A phenylalanine on one of the target's helices offered a flat, hydrophobic face to any partner, with a histidine-bearing loop elsewhere in the same site. The target was the Activator of Hsp90 ATPase homologue 1/2-like C-terminal domain-containing protein from Dyella, and its partner was a helical minibinder of 76 residues. All structures and binding effects described here were inferred by computation, and none was observed in an experiment.

Target sequence: MTESLVPECFTEAVHIAAPVAAVWGALASSEHMGAWMGDPSMDVRVETTWQVGTHFVVRGVHHVPFENSGVLLAFEPMKRLAYSHLSSLSGLPEEPSSYTTLDFVMEADGHGTLLSLSACGFPTESIYRHLRFYWAGTLEVFKRYVESNA

Starting binder sequence: MEKIDEKILKEIAKYFGKYLSKDEKELYEKLIKKSKNKHLIAELLSGIKKQEKINKEEYIKRLFEFVFEFLLEEEQ

Co-folded model of the target and the binder:
């Protein structure tokens, strides 16, 4: 049996022409997150109390109902948001090795904000390749969402 | 699932059709039906609607190349 070799982590970054407060407001908001993560037909909803250690869940409908479940790992206003992620559609058991960690870090950069996403822990190469492609595109969508609302 | 297969294949024909020969189309459809990662592919396809007009074309091209390679590697 040949084991798949995947990076432990990848990092993607974007420069956003908006203040850190605006970037944070769009990232750490269930309503905004639902808006930039999907289109209206997906009815994306984020369920969280914003308390570290509690459930962090993203639900929606894309061809079939999906639920991305995890735990809020960090909530540092205007600095860092992190949560774990496992898709209900992955077919993986609900155990620690099945989860991926998403870790957003922001800092002021001139008149804007540098936003970095580090994703770590990939149960399979397929999940790694999917998340890398997905977030590279989604960070650009997020950038435009924030800049359009600024 | 048969419903998800039909929806994915319809979107593939709509967005990727101009990049596929007849033989590639048949292979692509077979790979989609066999894939264990259909939900990941469907999620990426939904991202097309979120792209601005100019970025939409570039996103679709990159997505096509990604999905085709992804499916071929899944077979291995």
């Amino acid at each position: 049996m040949t084991e798949s070799l995947v990076p432990e982590c990848f990092t993607e970054a974007v420069h956003i022409a908006a203040p850190v407060a605006a970037v944070w407001g769009a990232l750490a908001s269930s309503e905004h997150m639902g808006a930039w993560m999907g289109d209206p037909s997906m009815d994306v909803r984020v369920e969280t109390t914003w308390q570290v250690g509690t459930h962090f869940v993203v639900r929606g409908v894309h061809h079939v109902p999906f639920e991305n479940s995890g735990v809020l790992l960090a909530f540092e206003p205007m600095k860092r948001l992190a949560y774990s992620h496992l898709s209900s559609l992955s077919g993986l058991p609900e155990e620690p090795s099945s989860y991926t960690t998403l870790d957003f870090v922001m800092e002021a950069d001139g008149h804007g904000t540098l936003l970095s996403l580090s994703a770590c822990g990939f149960p399979t190469e397929s999940i790694y390749r999917h998340l890398r492609f997905y977030w590279a595109g989604t960070l650009e969508v997020f950038k435009r969402y924030v800049e359009s609302n600024a | 699932m048969e419903k998800i297969d039909e929806k994915i294949l319809k979107e593939i024909a709509k967005y990727f059709g101009k990049y596929l020969s007849k033989d590639e189309k048949e292979l692509y459809e077979k790979l989609i039906k066999k894939s264990k990662n259909k939900h990941l592919i469907a999620e990426l396809l939904s991202g097309i609607k979120k792209q601005e007009k100019i970025n939409k074309e570039e996103y679709i091209k990159r997505l096509f190349e990604f999905v085709f390679e992804f499916l071929l590697e899944e077979e291995q």

That phenylalanine, target F133, was surrounded by binder L44, Y59, L63 and F66. Binder helices 1 and 3 met the loop carrying target H62 and H63. Each step was compared with the reference, the best design up to that point.

## Step 1: E11D/A42G

Binder E11, in helix 1, hydrogen-bonded to target H63. Binder A42, in helix 3, touched target H62 and H63 and made a backbone hydrogen bond to H62. E11D/A42G was expected to raise affinity, and it became the reference.

D11 kept its bond, while the backbone of G42 now bonded to H63. Binder I8 and S46 also engaged that histidine, and binder I54 reached target R144. The smaller residues may have let the loop settle closer, though neither substitution was tested alone.

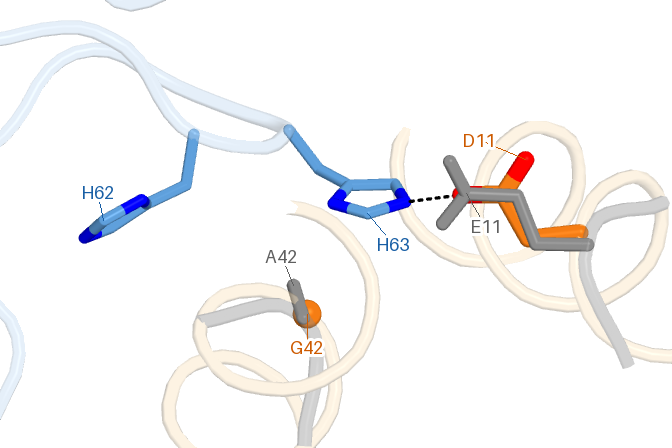
E11D/A42G beside target H62 and H63, with old side chains in gray, new ones in orange and target residues in blue. Each close-up shows one of several predicted models, with close polar atoms joined by dashes; the description keeps to bonds found in a majority of the models.

## Step 2: E75Q

Binder E75, in helix 4, had no lasting contact with the target. Modelled in the complex, the E75Q variant seemed no different as a binder, so the reference stayed. The glutamine made no steady contact either, suggesting that this charge mattered little.

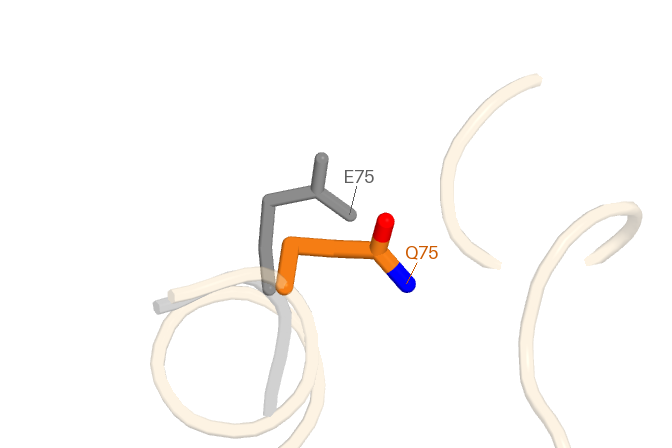
E75Q, with no target residue near enough to draw.

## Step 3: E58S

The binder was changed by E58S, at another helix 4 position lacking a stable target contact. What followed for predicted binding was no net effect, and the substitution was not kept. Serine likewise stayed out of the interface.

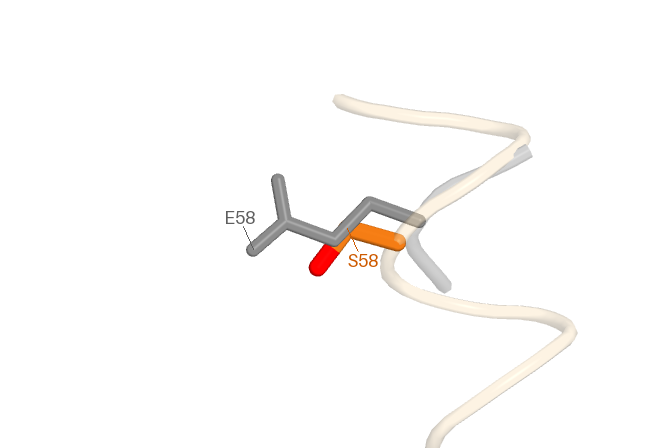
E58S, with no target residue in drawing range.

## Step 4: Y59V

Binder Y59, in helix 4, lay against target F133. In a phrase, the prediction for Y59V was much worse. The variant could not be placed reliably on the target, and it was discarded. Valine is hydrophobic but short, and probably could not replace the tyrosine ring's broad contact.

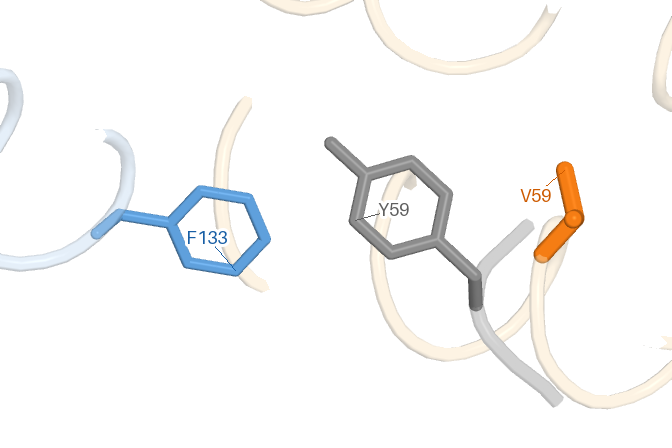
Y59V near target F133.

## Step 5: E43L

Binder E43, in helix 3, hydrogen-bonded to target H130 and rested against H62 and Y134. E43L was expected to lower affinity sharply and was dropped. No dependable binding geometry emerged. Leucine has similar bulk but cannot hydrogen-bond through its side chain, so it may have left polar target groups covered without a partner.

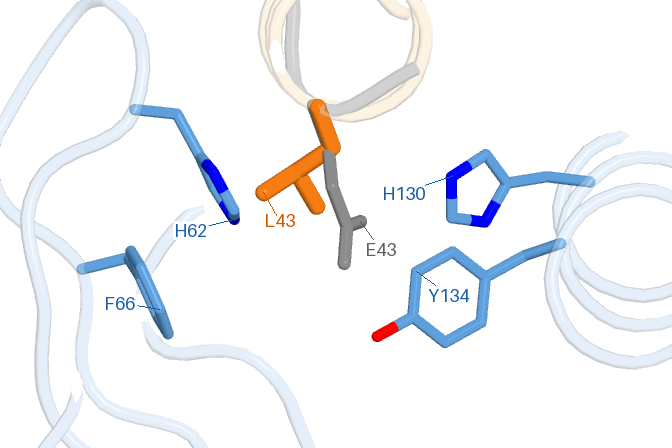
E43L among target H62, H130 and Y134.

## Step 6: D11Q/L45H

Binder D11 hydrogen-bonded to target H63, which L45 in helix 3 only grazed. In modelling, D11Q/L45H seemed a far weaker binder and was set aside. Its position on the target was uncertain. Losing the carboxylate could have been responsible, as could putting a polar ring in place of leucine.

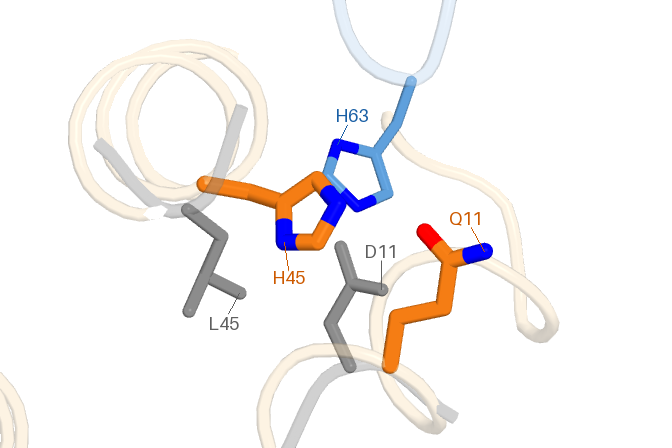
D11Q/L45H around target H63.

## Step 7: L45M/F70H

The binder was changed by L45M/F70H. L45 lay at the fringe of target H63, while F70 in helix 4 leaned on target S126 and R129. A large predicted impairment followed, with no trustworthy complex, and the reference stood. Histidine may cover an arginine's side chain less well than phenylalanine, but the methionine could also have contributed.

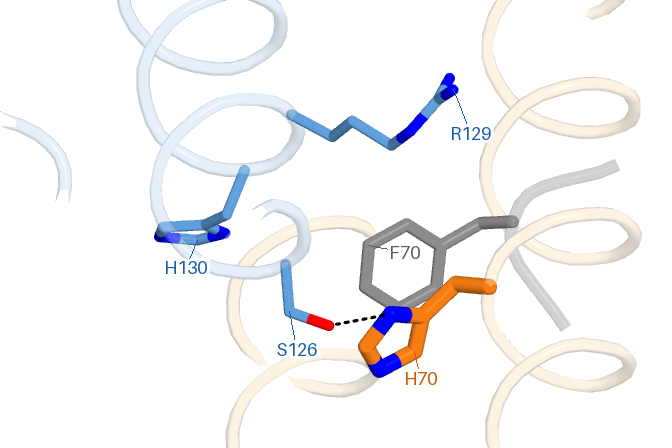
F70H beside target S126, R129 and H130.

## Step 8: S46T/F66T

Binder S46, in helix 3, touched target M42 and H62 and hydrogen-bonded to H63. Binder F66, in helix 4, contacted target R129 and F133. The computed verdict on S46T/F66T was much worse, and it was abandoned without a convincing bound arrangement. Threonine may have crowded the serine's space or failed to fill the phenylalanine's. Its branching also suits helices relatively poorly.

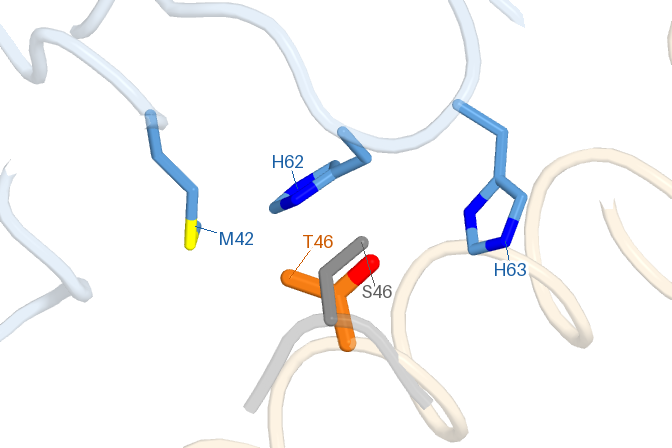
S46T beside target M42, H62 and H63.

## Step 9: D11F/N37F

Binder D11 hydrogen-bonded to target H63, and the binder's loop residue N37 to target S126. D11F/N37F was expected to reduce affinity greatly and went no further. The model found no secure placement. Both substitutions traded a hydrogen-bonding group for a bulky nonpolar ring, and either might have disrupted the fit.

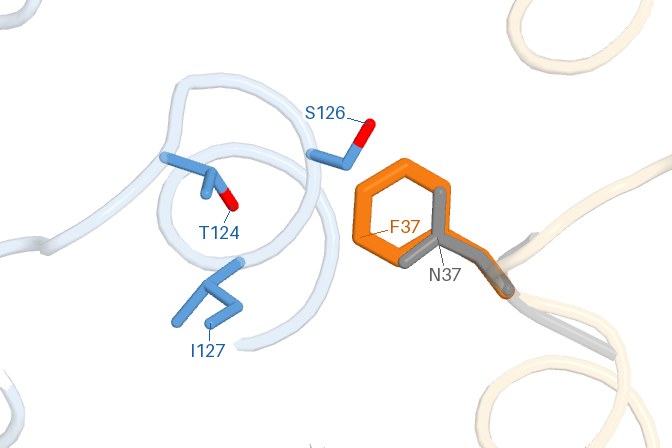
N37F near target T124, S126 and I127.

## Step 10: Y28F/K49P

Binder Y28, in helix 2, made no persistent target contact, while K49 in helix 3 touched target D39. The modelled Y28F/K49P variant seemed a stronger binder and became the reference.

F28 remained out of contact, and P49 still touched D39. Binder K50 moved its hydrogen bond from the backbone of target M37 to that of A35. These contacts did not explain the gain, and neither substitution could be credited alone.

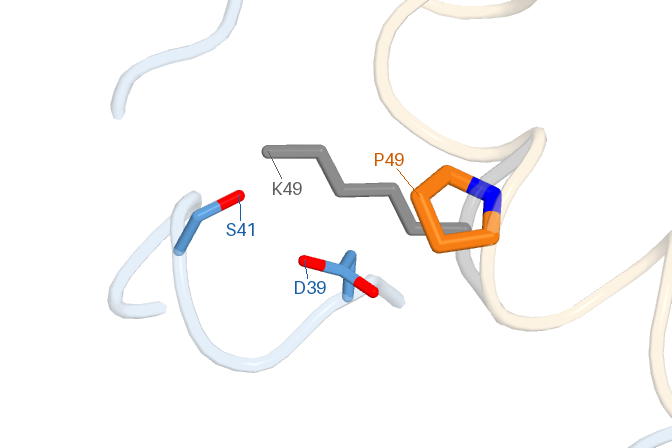
K49P beside target D39 and S41.

## Step 11: Q51Y

The binder was changed by Q51Y in helix 3, where the glutamine had touched target G137 and hydrogen-bonded to its backbone. A large enhancement of predicted binding followed, making this the reference.

Y51 bonded to the backbone of target G137 and T138 and lay against G137 and V141. Binder K50 switched back from target A35 to M37 and gained a bond to T138. Glycine leaves an open patch on a helix, which the tyrosine probably covered while still supplying a polar group.

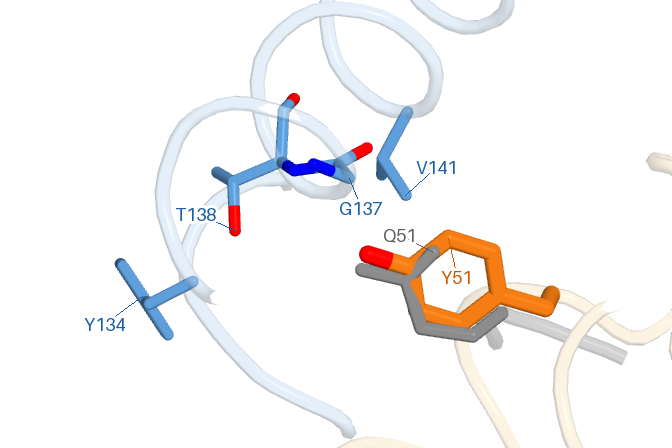
Q51Y among target Y134, G137, T138 and V141.

## Step 12: K7Y/K50F

Binder K7, in helix 1, touched target H63 and bonded to its backbone. Binder K50 contacted target M37, G38, D39 and V141, with hydrogen bonds to T138 and the M37 backbone. The prediction for K7Y/K50F came down to two words: far worse. It yielded no credible complex and was rejected. Rigid rings probably matched the lysines' reach poorly, though the blame could not be divided.

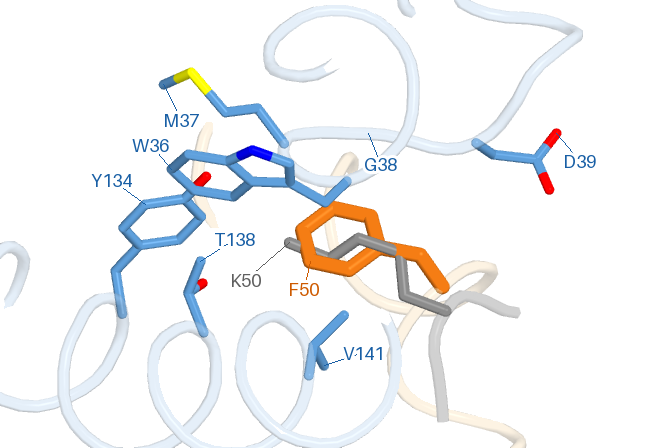
K50F near target M37, G38, D39, T138 and V141.

## Step 13: Y59A/F66Y

Binder Y59 and F66 both rested on target F133, and F66 also on R129. Y59A/F66Y was expected to weaken binding severely and was not retained.

Y66 kept its contacts and added hydrogen bonds to the backbone of target R129 and H130, and binder E43 pressed against H130. However, A59 lost touch with the target, and binder N37, S46 and K50 each lost a hydrogen bond. As with Y59V, removing the ring at 59 was a plausible cause, although Y66 may have shared in it.

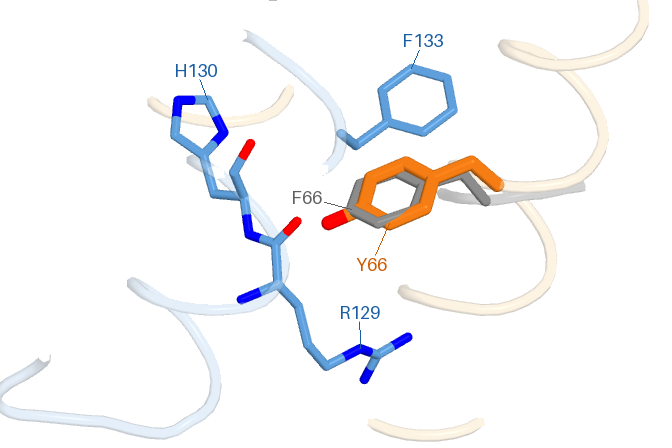
F66Y beside target R129, H130 and F133.

## Step 14: L40V/L63F

Binder L40, in helix 3, touched target H130 and bonded to it through its own backbone. Binder L63, in helix 4, met target F133. As modelled, L40V/L63F seemed a much weaker binder, so the reference held.

Both new side chains touched the same partners, but the backbone bond vanished, as did the bond from binder N37 to target S126. Either change of shape may have shifted the binder slightly.

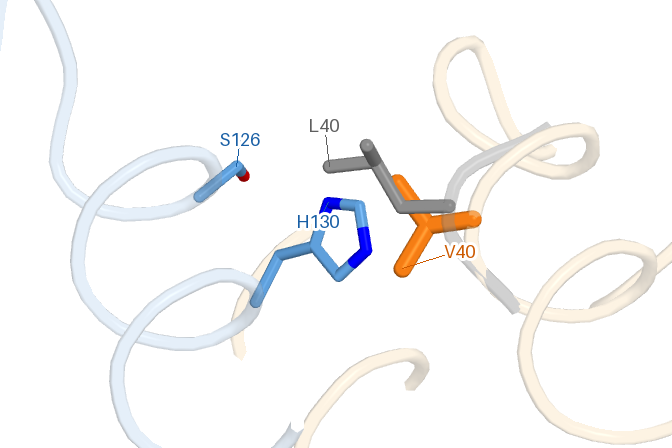
L40V near target S126 and H130.

## Step 15: K50H

The binder was changed by K50H, replacing the lysine that ran along target M37 to D39, touched V141 and bonded to M37 and T138. What followed was a large computed impairment, and the lysine stayed.

H50 bonded to the backbone of target W36 and G38, and its own backbone bonded to D39, but the M37 and T138 bonds disappeared. Lysine's length and positive charge near D39 probably mattered more than these replacements, a reading also consistent with step 12.

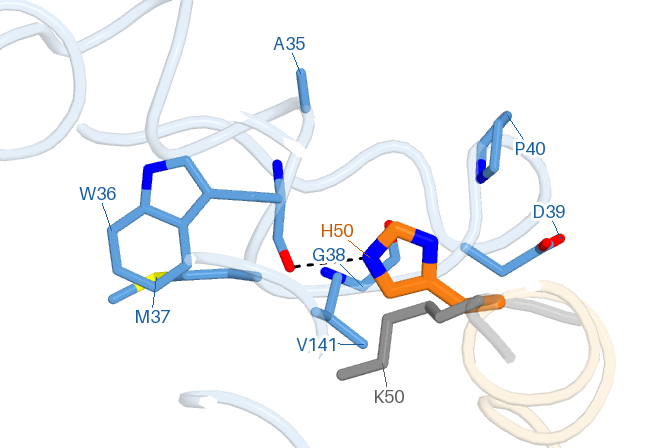
K50H among target W36, M37, G38, D39 and V141.

## Step 16: I8F/Y51E

Binder I8, in helix 1, touched target H63, while Y51 covered target G137 and V141 and bonded to the G137 and T138 backbone. Summed up, the forecast for I8F/Y51E was far worse. No well-defined complex formed, and it was passed over. Glutamate gave up the ring gained in step 11 and offers no donor to backbone carbonyls, though F8 might also have crowded H63.

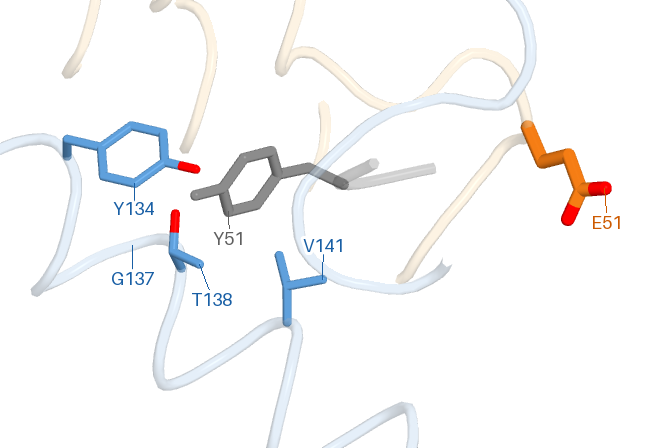
Y51E near target Y134, G137, T138 and V141.

## Step 17: K53E/F66M

The binder's loop residue K53 only brushed target R144, while F66 lay against target R129 and F133. K53E/F66M was expected to cut affinity steeply and was left behind, with its bound position unresolved. A glutamate near arginine might look attractive, which casts suspicion on losing the F66 ring, but neither substitution was isolated.

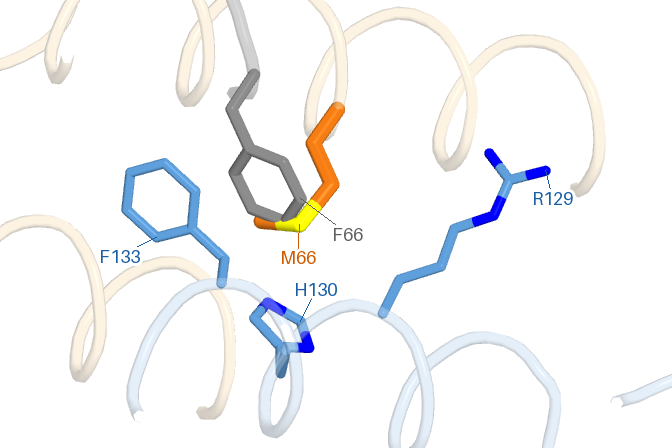
F66M beside target R129, H130 and F133.

## The resulting design and its site

The best design came from step 11 and carried E11D, Y28F, A42G, K49P and Q51Y. It was predicted to bind far better than the start, with a confidently modelled interface.

Final binder sequence: MEKIDEKILKDIAKYFGKYLSKDEKELFEKLIKKSKNKHLIGELLSGIPKYEKINKEEYIKRLFEFVFEFLLEEEQ

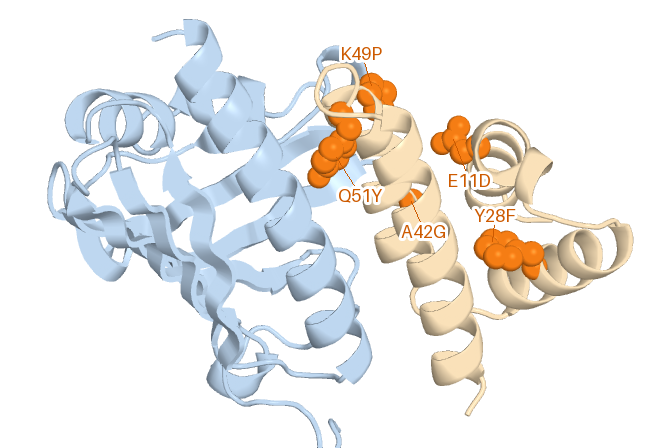
The final complex, with the target pale blue, the binder pale orange and side chains that differ from the start as orange spheres.

The predictions favored hydrophobic cover for target F133 from binder L44, Y59, L63 and F66, with F70 alongside against target R129. They also favored tyrosine at binder 51 over target G137 and V141, a long lysine at 50 reaching target M37 and T138, and glutamate at 43 bonding to target H130. Around target H63, they preferred the compact pairing of binder D11 and G42, accompanied by K7, I8 and S46.

The clearest things to avoid were shrinking Y59, making E43 nonpolar and replacing K50 with a ring. Changes to binder D11, L45 and F66 also fared badly in the modelling, but only ever in combination with others. Removing the charge at binder 58 or 75, away from the interface, made no predicted difference.